# Tuning a minibinder against ferrous iron transport protein A

The target is ferrous iron transport protein A from the Bacteroidota/Chlorobiota group, a small protein associated with bacterial iron uptake.

Target sequence: MTIPLQMAQTGRMYKVVTVSGTDVQAQRIRELGVVLGAELIVLRRHPFGGPLEIQLATRKIGIRLGSVHVVVEPVAENPEPLQGSVH

The binding site spans a helix bearing R28 and L32, strands bearing R44, H46, E53 and K60 through I63, and loops bearing P47, F48 and R64. The binder is a 91-residue miniprotein.

Starting binder sequence: MTLEELIKYGDKPVAEKIVKIFEEKGYSYEDLLEFDMYTPEEIKRLYKEKGEKALEILYKDVVEMAEDKDGRAPALIQAAIIRQVEKELKQ

Predicted complex (target, then binder):
Amino acid sequence: MTIPLQMAQTGRMYKVVTVSGTDVQAQRIRELGVVLGAELIVLRRHPFGGPLEIQLATRKIGIRLGSVHVVVEPVAENPEPLQGSVH
Amino acid sequence: MTLEELIKYGDKPVAEKIVKIFEEKGYSYEDLLEFDMYTPEEIKRLYKEKGEKALEILYKDVVEMAEDKDGRAPALIQAAIIRQVEKELKQ
Repeated sequence: MTIPLQMAQTGRMYKVVTVSGTDVQAQRIRELGVVLGAELIVLRRHPFGGPLEIQLATRKIGIRLGSVHVVVEPVAENPEPLQGSVH
Repeated sequence: MTLEELIKYGDKPVAEKIVKIFEEKGYSYEDLLEFDMYTPEEIKRLYKEKGEKALEILYKDVVEMAEDKDGRAPALIQAAIIRQVEKELKQ
């Protein structure tokens, strides 16, 4: 179940599935850590279509997506163990 | 929004005061690059559309942001921008 980041539930953990676009804003979003596989929580949405306040692994950011599409999927509350994973 | 953009906004005394606070407190200007701001143009448009209610909502948002330690520096900058626009609108 994938959704646009703009539709993500606040306080819930998601994993980034795609970050679309090649413009300066898309590059900035990726450089801030919003990349394929990254985990994030939307902390709050600022009023009047303002920035999304997002918690990443070690830092908080406030960003506007503009025309950049970020698609995410929920992280399960009880994640399945990964057999033979890299950890 | 960068510090250069804040100075371009036209409230140099406010911008200089913020720079002094950042230097005294050791706040990083890189924190501003991690938090997008409402621009003067957006605030003016919202005021034209919604009147004083827009400013009330924006100031409340800034206060809530400042309650978080990580949000205080961006909140201070955003508050300064809102106040400058408010002054211009009410001249």

All structures and binding effects described here come from computer prediction, not laboratory measurement. Each variant mutates the binder and is compared with the baseline, the best design up to that point.

## 1. Positions 37 and 39

The first variant changes M to G at position 37 and T to E at position 39. Its predicted affinity comes out ahead of the starting design's.

In the binder's loop, M37 only grazes target R64, whereas G37 hydrogen-bonds to it through the backbone. Binder D36 gains a backbone bond to R64 too, so the loop may sit better against this arginine. Position 39 makes no lasting contact before or after, and neither mutation is tested alone. Both enter the baseline.

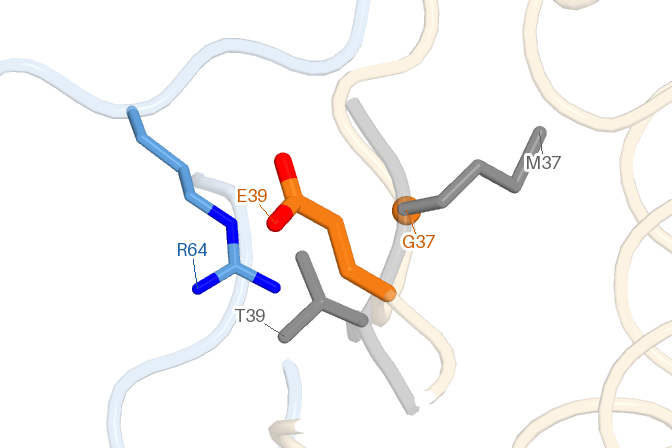
M to G at position 37 and T to E at position 39 near target R64, with old side chains gray, new ones orange and target residues blue. Dashes in these pictures mark polar contacts in a single prediction; the text goes by what most predictions agree on, which may be fewer bonds.

## 2. Positions 38 and 54

With Y to M at position 38 and A to Y at position 54, the binder likely ranks far below the baseline.

The binder's loop residue Y38 hydrogen-bonds to the backbone of target P47 and rests against P47, G50 and P51. A54, in helix 4, just brushes target F48. The variant cannot be placed reliably, so its contacts are unknown. Methionine lacks tyrosine's hydroxyl, and a ring at position 54 may crowd F48. The baseline stays.

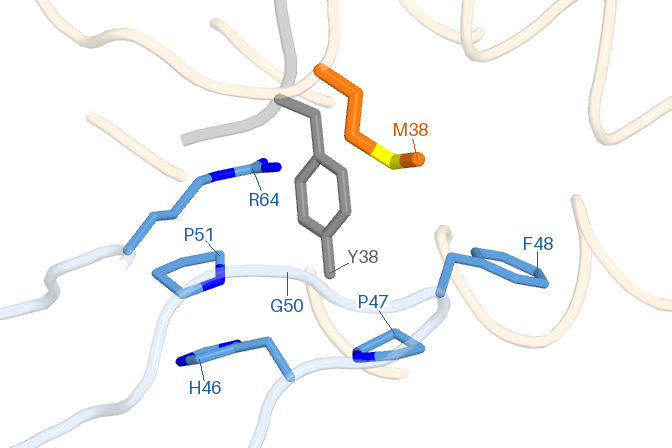
Y to M at position 38, overlaid on the earlier pose, near target H46, P47, F48, G50, P51 and R64.

## 3. Positions 45, 71 and 77

Changing R to E at position 45, G to L at position 71 and I to V at position 77 is predicted to make the binder more potent.

Binder G71, in a loop, has no stable contact, but L71 lies against target E53 and K60. Leucine can cover the hydrocarbon stems of these charged side chains, a plausible source of the gain. Helical positions 45 and 77 stay off the interface, though indirect effects remain possible. All three mutations are carried forward.

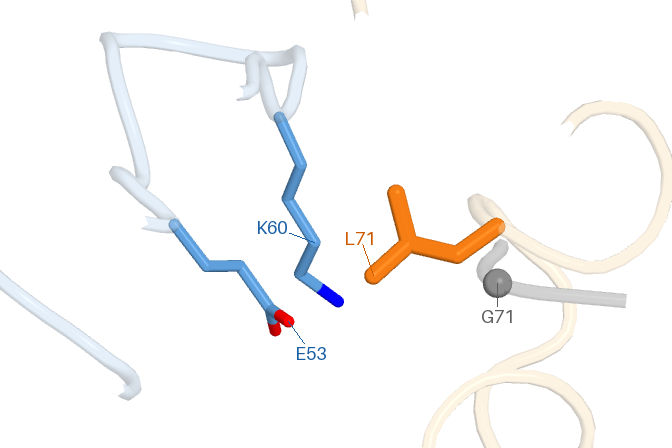
G to L at position 71, with target E53 and K60.

## 4. Positions 50, 57 and 58

The binder with K to R at position 50, I to A at position 57 and L to A at position 58 is expected to underperform the baseline by a wide margin.

The original residues, from helices 3 and 4, all surround target F48, and I57 also meets P47. No trustworthy complex emerges for the variant. Two alanines probably leave too little greasy surface for the phenylalanine ring, although the arginine may contribute. The variant is dropped.

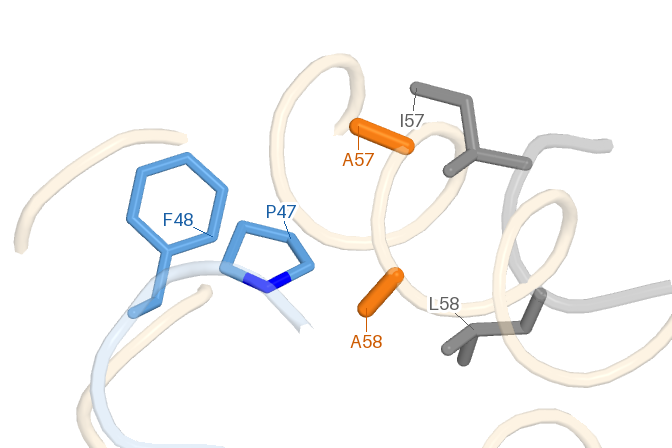
I to A at position 57 and L to A at position 58, with target P47 and F48.

## 5. Positions 61 and 71

Per the model, D to T at position 61 with L to R at position 71 probably lowers affinity sharply.

Binder D61, in helix 4, forms a salt bridge with target R44 and a hydrogen bond with H46. Threonine still touches H46 and P47 but loses both polar links, and binder E64 also loses its bridge to R44. The new R71 pairs with target E53 and bonds to the K60 backbone, which apparently does not compensate. Neither mutation is kept.

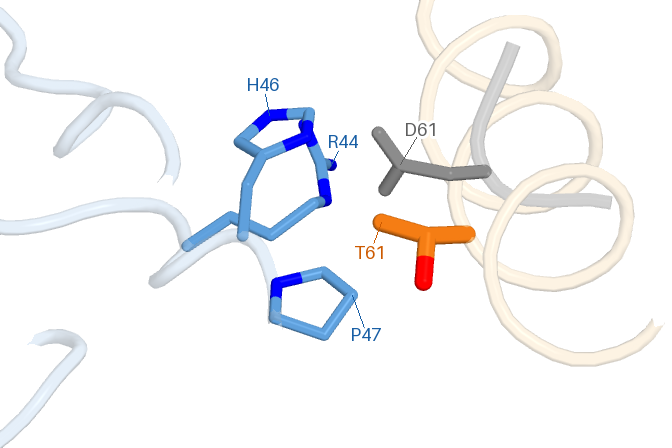
D to T at position 61, with target R44, H46 and P47.

## 6. Positions 34 and 35

This variant changes E to N at position 34 and F to S at position 35. Its computed affinity falls well behind the baseline's.

Binder loop residue E34 makes a salt bridge with target R59 and a backbone pairing with G62, while F35 nestles among H46, P51, I61 and G62. Afterward, N34 has only a backbone bond to target R28, and S35 a bond to the G62 backbone. Losing the ring and the pairing plausibly loosens the loop. The baseline holds.

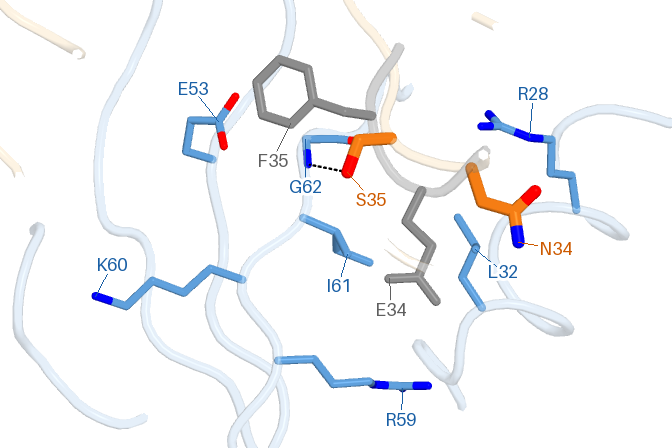
F to S at position 35 and E to N at position 34, with target R28, L32, E53 and R59 through G62.

## 7. Positions 58 and 64

With L to Y at position 58 and E to K at position 64, the binder likely ranks much lower than the baseline.

Both sit in the binder's helix 4. L58 presses against target F48, whereas the larger tyrosine hardly reaches it, suggesting a poor fit. E64 forms a salt bridge with target R44, while lysine merely lies against it, bringing two positive charges together. Either could hurt, and both are discarded.

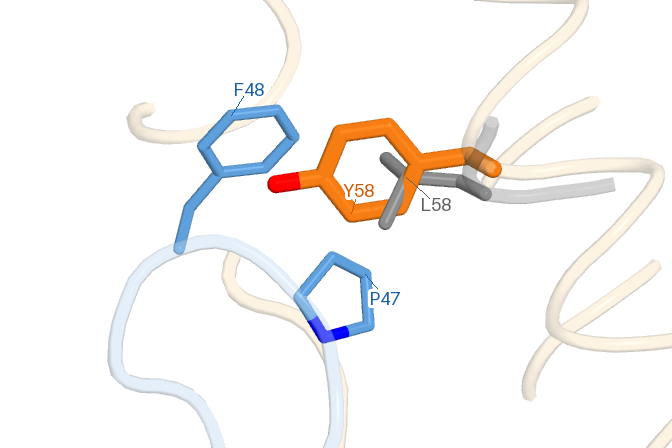
L to Y at position 58, with target P47 and F48.

## 8. Positions 35 and 74

Changing F to Y at position 35 and P to N at position 74 renders the binder more potent in the prediction.

Binder Y35 preserves the ring's contacts with target H46, I61 and G62, trades P51 for E53, and adds hydrogen bonds to H46 and E53. A hydroxyl suits this partly polar pocket and may outweigh losses nearby, including the bridge from binder E34 to target R59. Position 74, in helix 5, stays clear of the target, and its share is unknown. Both mutations join the baseline.

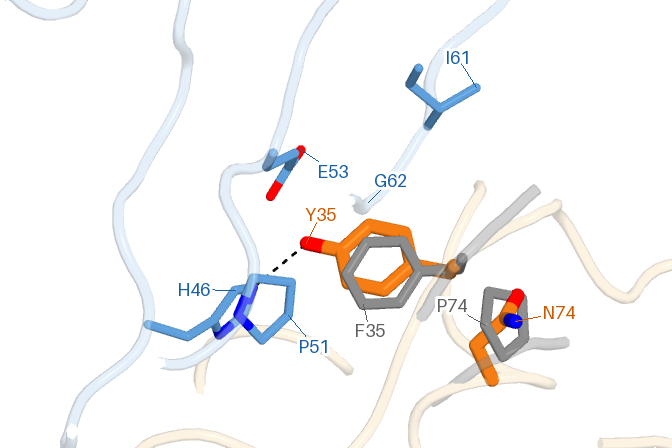
F to Y at position 35 and P to N at position 74, with target H46, P51, E53, I61 and G62.

## 9. Positions 33 and 54

The binder with L to F at position 33 and A to D at position 54 is predicted to underperform the baseline badly.

Binder loop residue L33 leans on target K60, but phenylalanine finds no stable partner. D54 makes fuller contact with target F48 than alanine does, yet puts a charge against a nonpolar ring. Binder Y35 also loses its hold on target E53 and I61, suggesting a shifted loop. The baseline is unchanged.

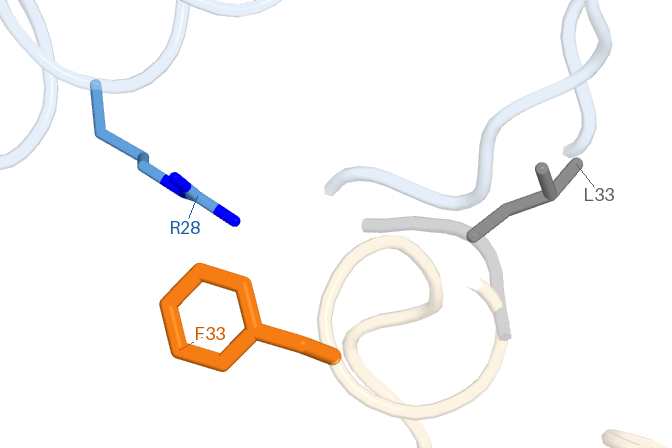
L to F at position 33, with the old binder overlaid on the new pose, near target R28.

## 10. Positions 34, 35 and 65

Per the model, E to Y at position 34, Y to S at position 35 and M to D at position 65 together probably reduce affinity.

Binder Y34 stays against target L32 but swaps the G62 backbone pairing for a bond to R28. S35 bonds only to the G62 backbone, again leaving the ring's pocket unfilled. In helix 4, M65 skims target R44 and H46, while D65 bridges to R44 but approaches the like-charged E53. That bridge seems insufficient to offset the loop's losses, and none of these mutations is retained.

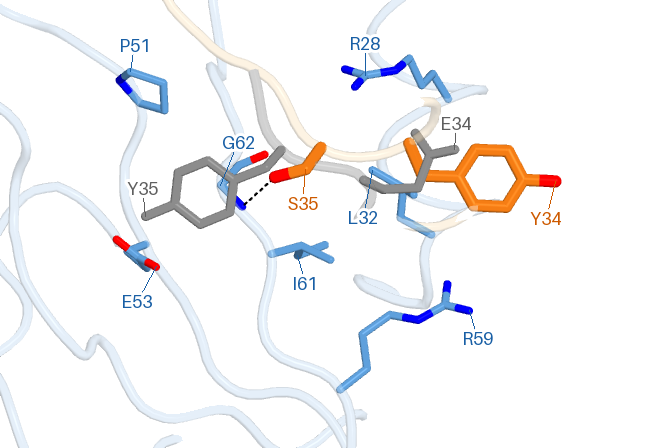
Y to S at position 35 and E to Y at position 34, with target R28, L32, P51, E53, R59, I61 and G62.

## 11. Positions 36, 65 and 68

This variant changes D to A at position 36, M to L at position 65 and D to E at position 68. Its modelled affinity comes out far behind the baseline's.

Binder loop residue D36 bridges to target R28, bonds to the backbones of G62 and R64, and touches P51 and I63. M65 is peripheral, and D68, in another loop, pairs with target K60. The variant's placement is too uncertain to read contacts from. Removing the well-connected carboxylate at position 36 is a likely cause, though it is not isolated. The baseline stands.

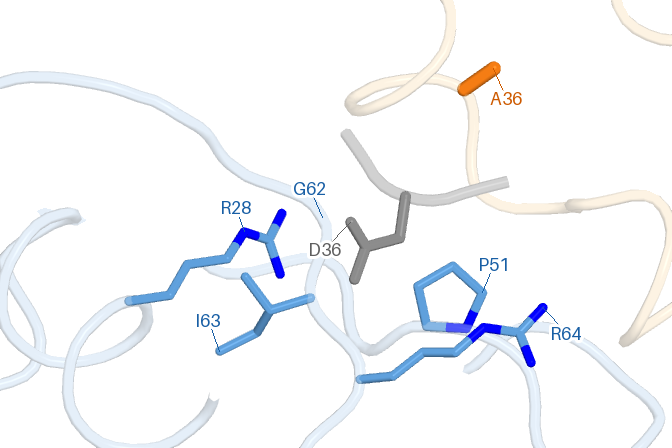
D to A at position 36, overlaid on the earlier pose, with target R28, P51 and G62 through R64.

## 12. Positions 36, 68 and 70

With D to S at position 36 and D to E at both positions 68 and 70, the binder likely ranks far beneath the baseline.

Again, no dependable binding geometry emerges. Serine can hydrogen-bond but cannot replace binder D36's charge pairing with target R28. Binder loop residues D68 and D70 both bridge to target K60, and longer glutamates might disturb that arrangement. The variant is set aside.

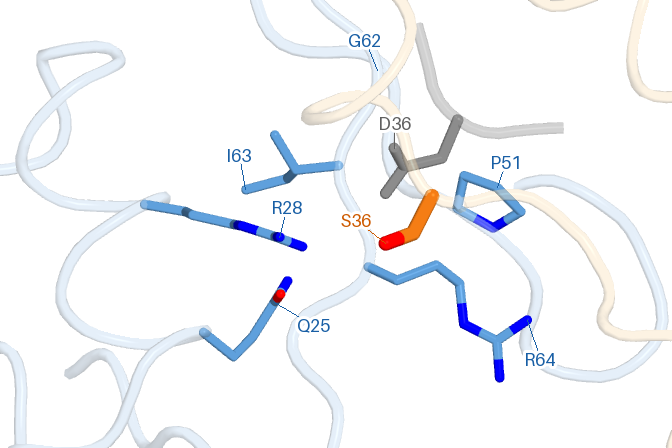
D to S at position 36, with target Q25, R28, P51 and G62 through R64.

## 13. Positions 36 and 38

Changing D to H at position 36 and Y to T at position 38 is predicted to leave the binder far less potent.

The model cannot settle on a complex. Histidine lacks binder D36's negative charge for target R28, and threonine is probably too short to copy Y38's bond to the target P47 backbone and its contact with G50. Neither mutation is adopted.

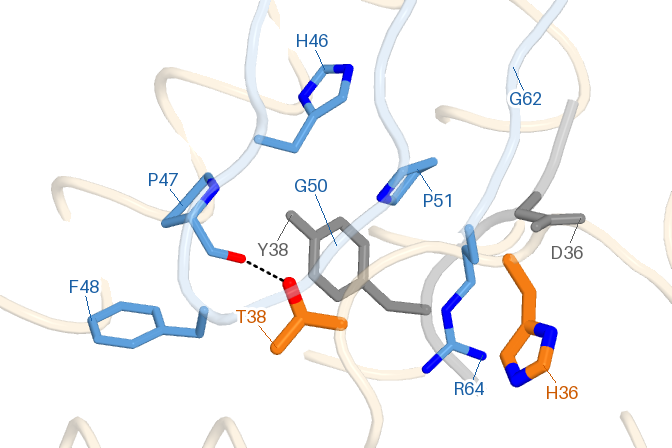
D to H at position 36 and Y to T at position 38, with target H46, P47, F48, G50, P51, G62 and R64.

## 14. Positions 54 and 57

The binder with A to K at position 54 and I to M at position 57 is expected to fall far short of the baseline.

In helix 4, K54 contacts target F48 more than alanine does, but binder K50 loses touch with that ring. M57 keeps isoleucine's contact with F48 and gives up target P47. The long side chains may disrupt a snug fit, and new salt bridges from binder D61 and E64 to target R44 do not rescue it. The baseline remains.

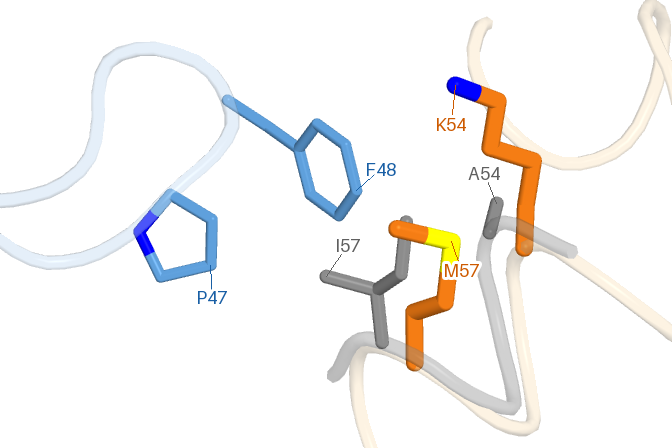
I to M at position 57 and A to K at position 54, with target P47 and F48.

## 15. Positions 42 and 61

Per the model, E to D at position 42 with D to N at position 61 probably cuts affinity steeply.

Binder position 42, in helix 3, retains its salt bridge with target R64. N61 retains aspartate's hydrogen bond to target H46 and its contact with P47. These contacts do not explain the drop. Lost negative charge near target R44 may matter, as may binder D36 slipping away from target P51. Both mutations are left behind.

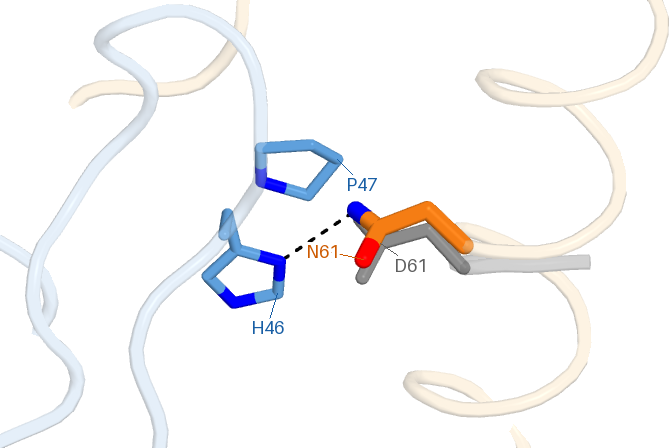
D to N at position 61, with target H46 and P47.

## 16. Positions 38, 46 and 64

This variant changes Y to W at position 38, L to F at position 46 and E to Q at position 64. Its predicted affinity trails the baseline's.

Binder W38 still bonds to the target P47 backbone and spreads over H46 and P47 as well as G50. In helix 3, F46 meets target F48 as leucine does, and Q64 keeps a backbone bond to target R44. The contacts offer no clear reason for the decline, though crowding or lost charge is possible. The baseline is kept.

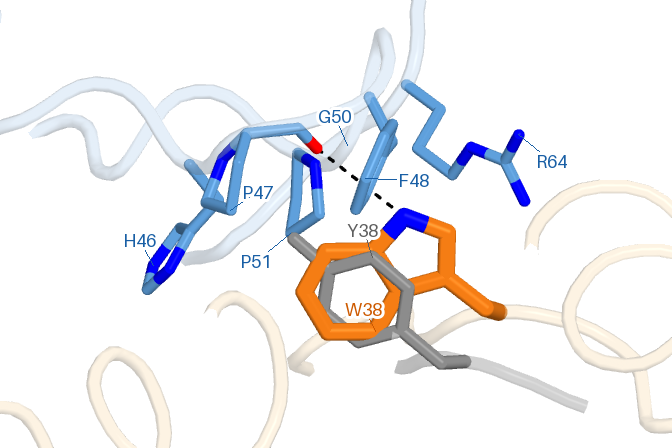
Y to W at position 38, with target H46, P47, F48, G50, P51 and R64.

## 17. Positions 37 and 57

With G to L at position 37 and I to V at position 57, the binder likely ranks alongside the baseline.

Binder L37 makes the same backbone bond to target R64, so that bond does not require glycine. V57, branched like isoleucine, still touches target P47 and F48. The preserved contacts are consistent with the tie, and the baseline is not replaced.

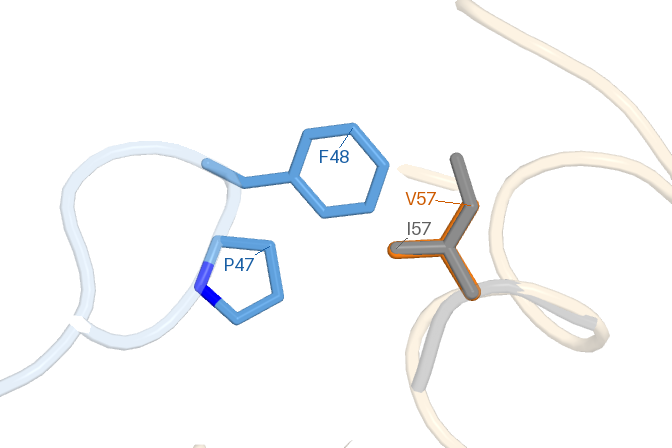
I to V at position 57, with target P47 and F48.

## The resulting design

The best design is variant 8, which includes the mutations of variants 1 and 3. Relative to the start it carries Y35, G37, E39, E45, L71, N74 and V77. It is predicted to bind far better than the starting design, with a confidently modelled interface.

Final binder sequence: MTLEELIKYGDKPVAEKIVKIFEEKGYSYEDLLEYDGYEPEEIKELYKEKGEKALEILYKDVVEMAEDKDLRANALVQAAIIRQVEKELKQ

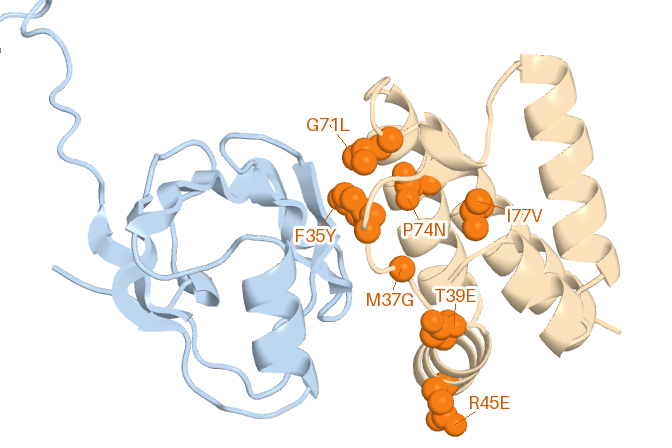
The final complex, with the target pale blue, the binder pale orange and side chains that differ from the start as orange spheres.

## What this target wants from a binder

Because every variant combines mutations, these preferences are inferences. The predictions favor a binder loop, positions 33 to 38, that pairs its backbone with target G62. They favor tyrosine at 35 to reach target H46 and E53, aspartate at 36 for R28, and tyrosine at 38 for the P47 backbone. Position 37 accepts glycine or leucine.

Around target P47 and F48, the predictions favor aliphatic binder residues: leucine at 46 and 58, isoleucine or valine at 57, and a small alanine at 54. The target's positive residues are best met by acids, with binder E42 facing R64, D61 and E64 near R44, and D68 and D70 at K60, which L33 and L71 also flank.

The predictions argue against serine at 35, replacing D36 or D61, stripping side chains from around F48, and putting bulk or charge at 54. An added salt bridge or a larger ring does not by itself ensure better predicted binding.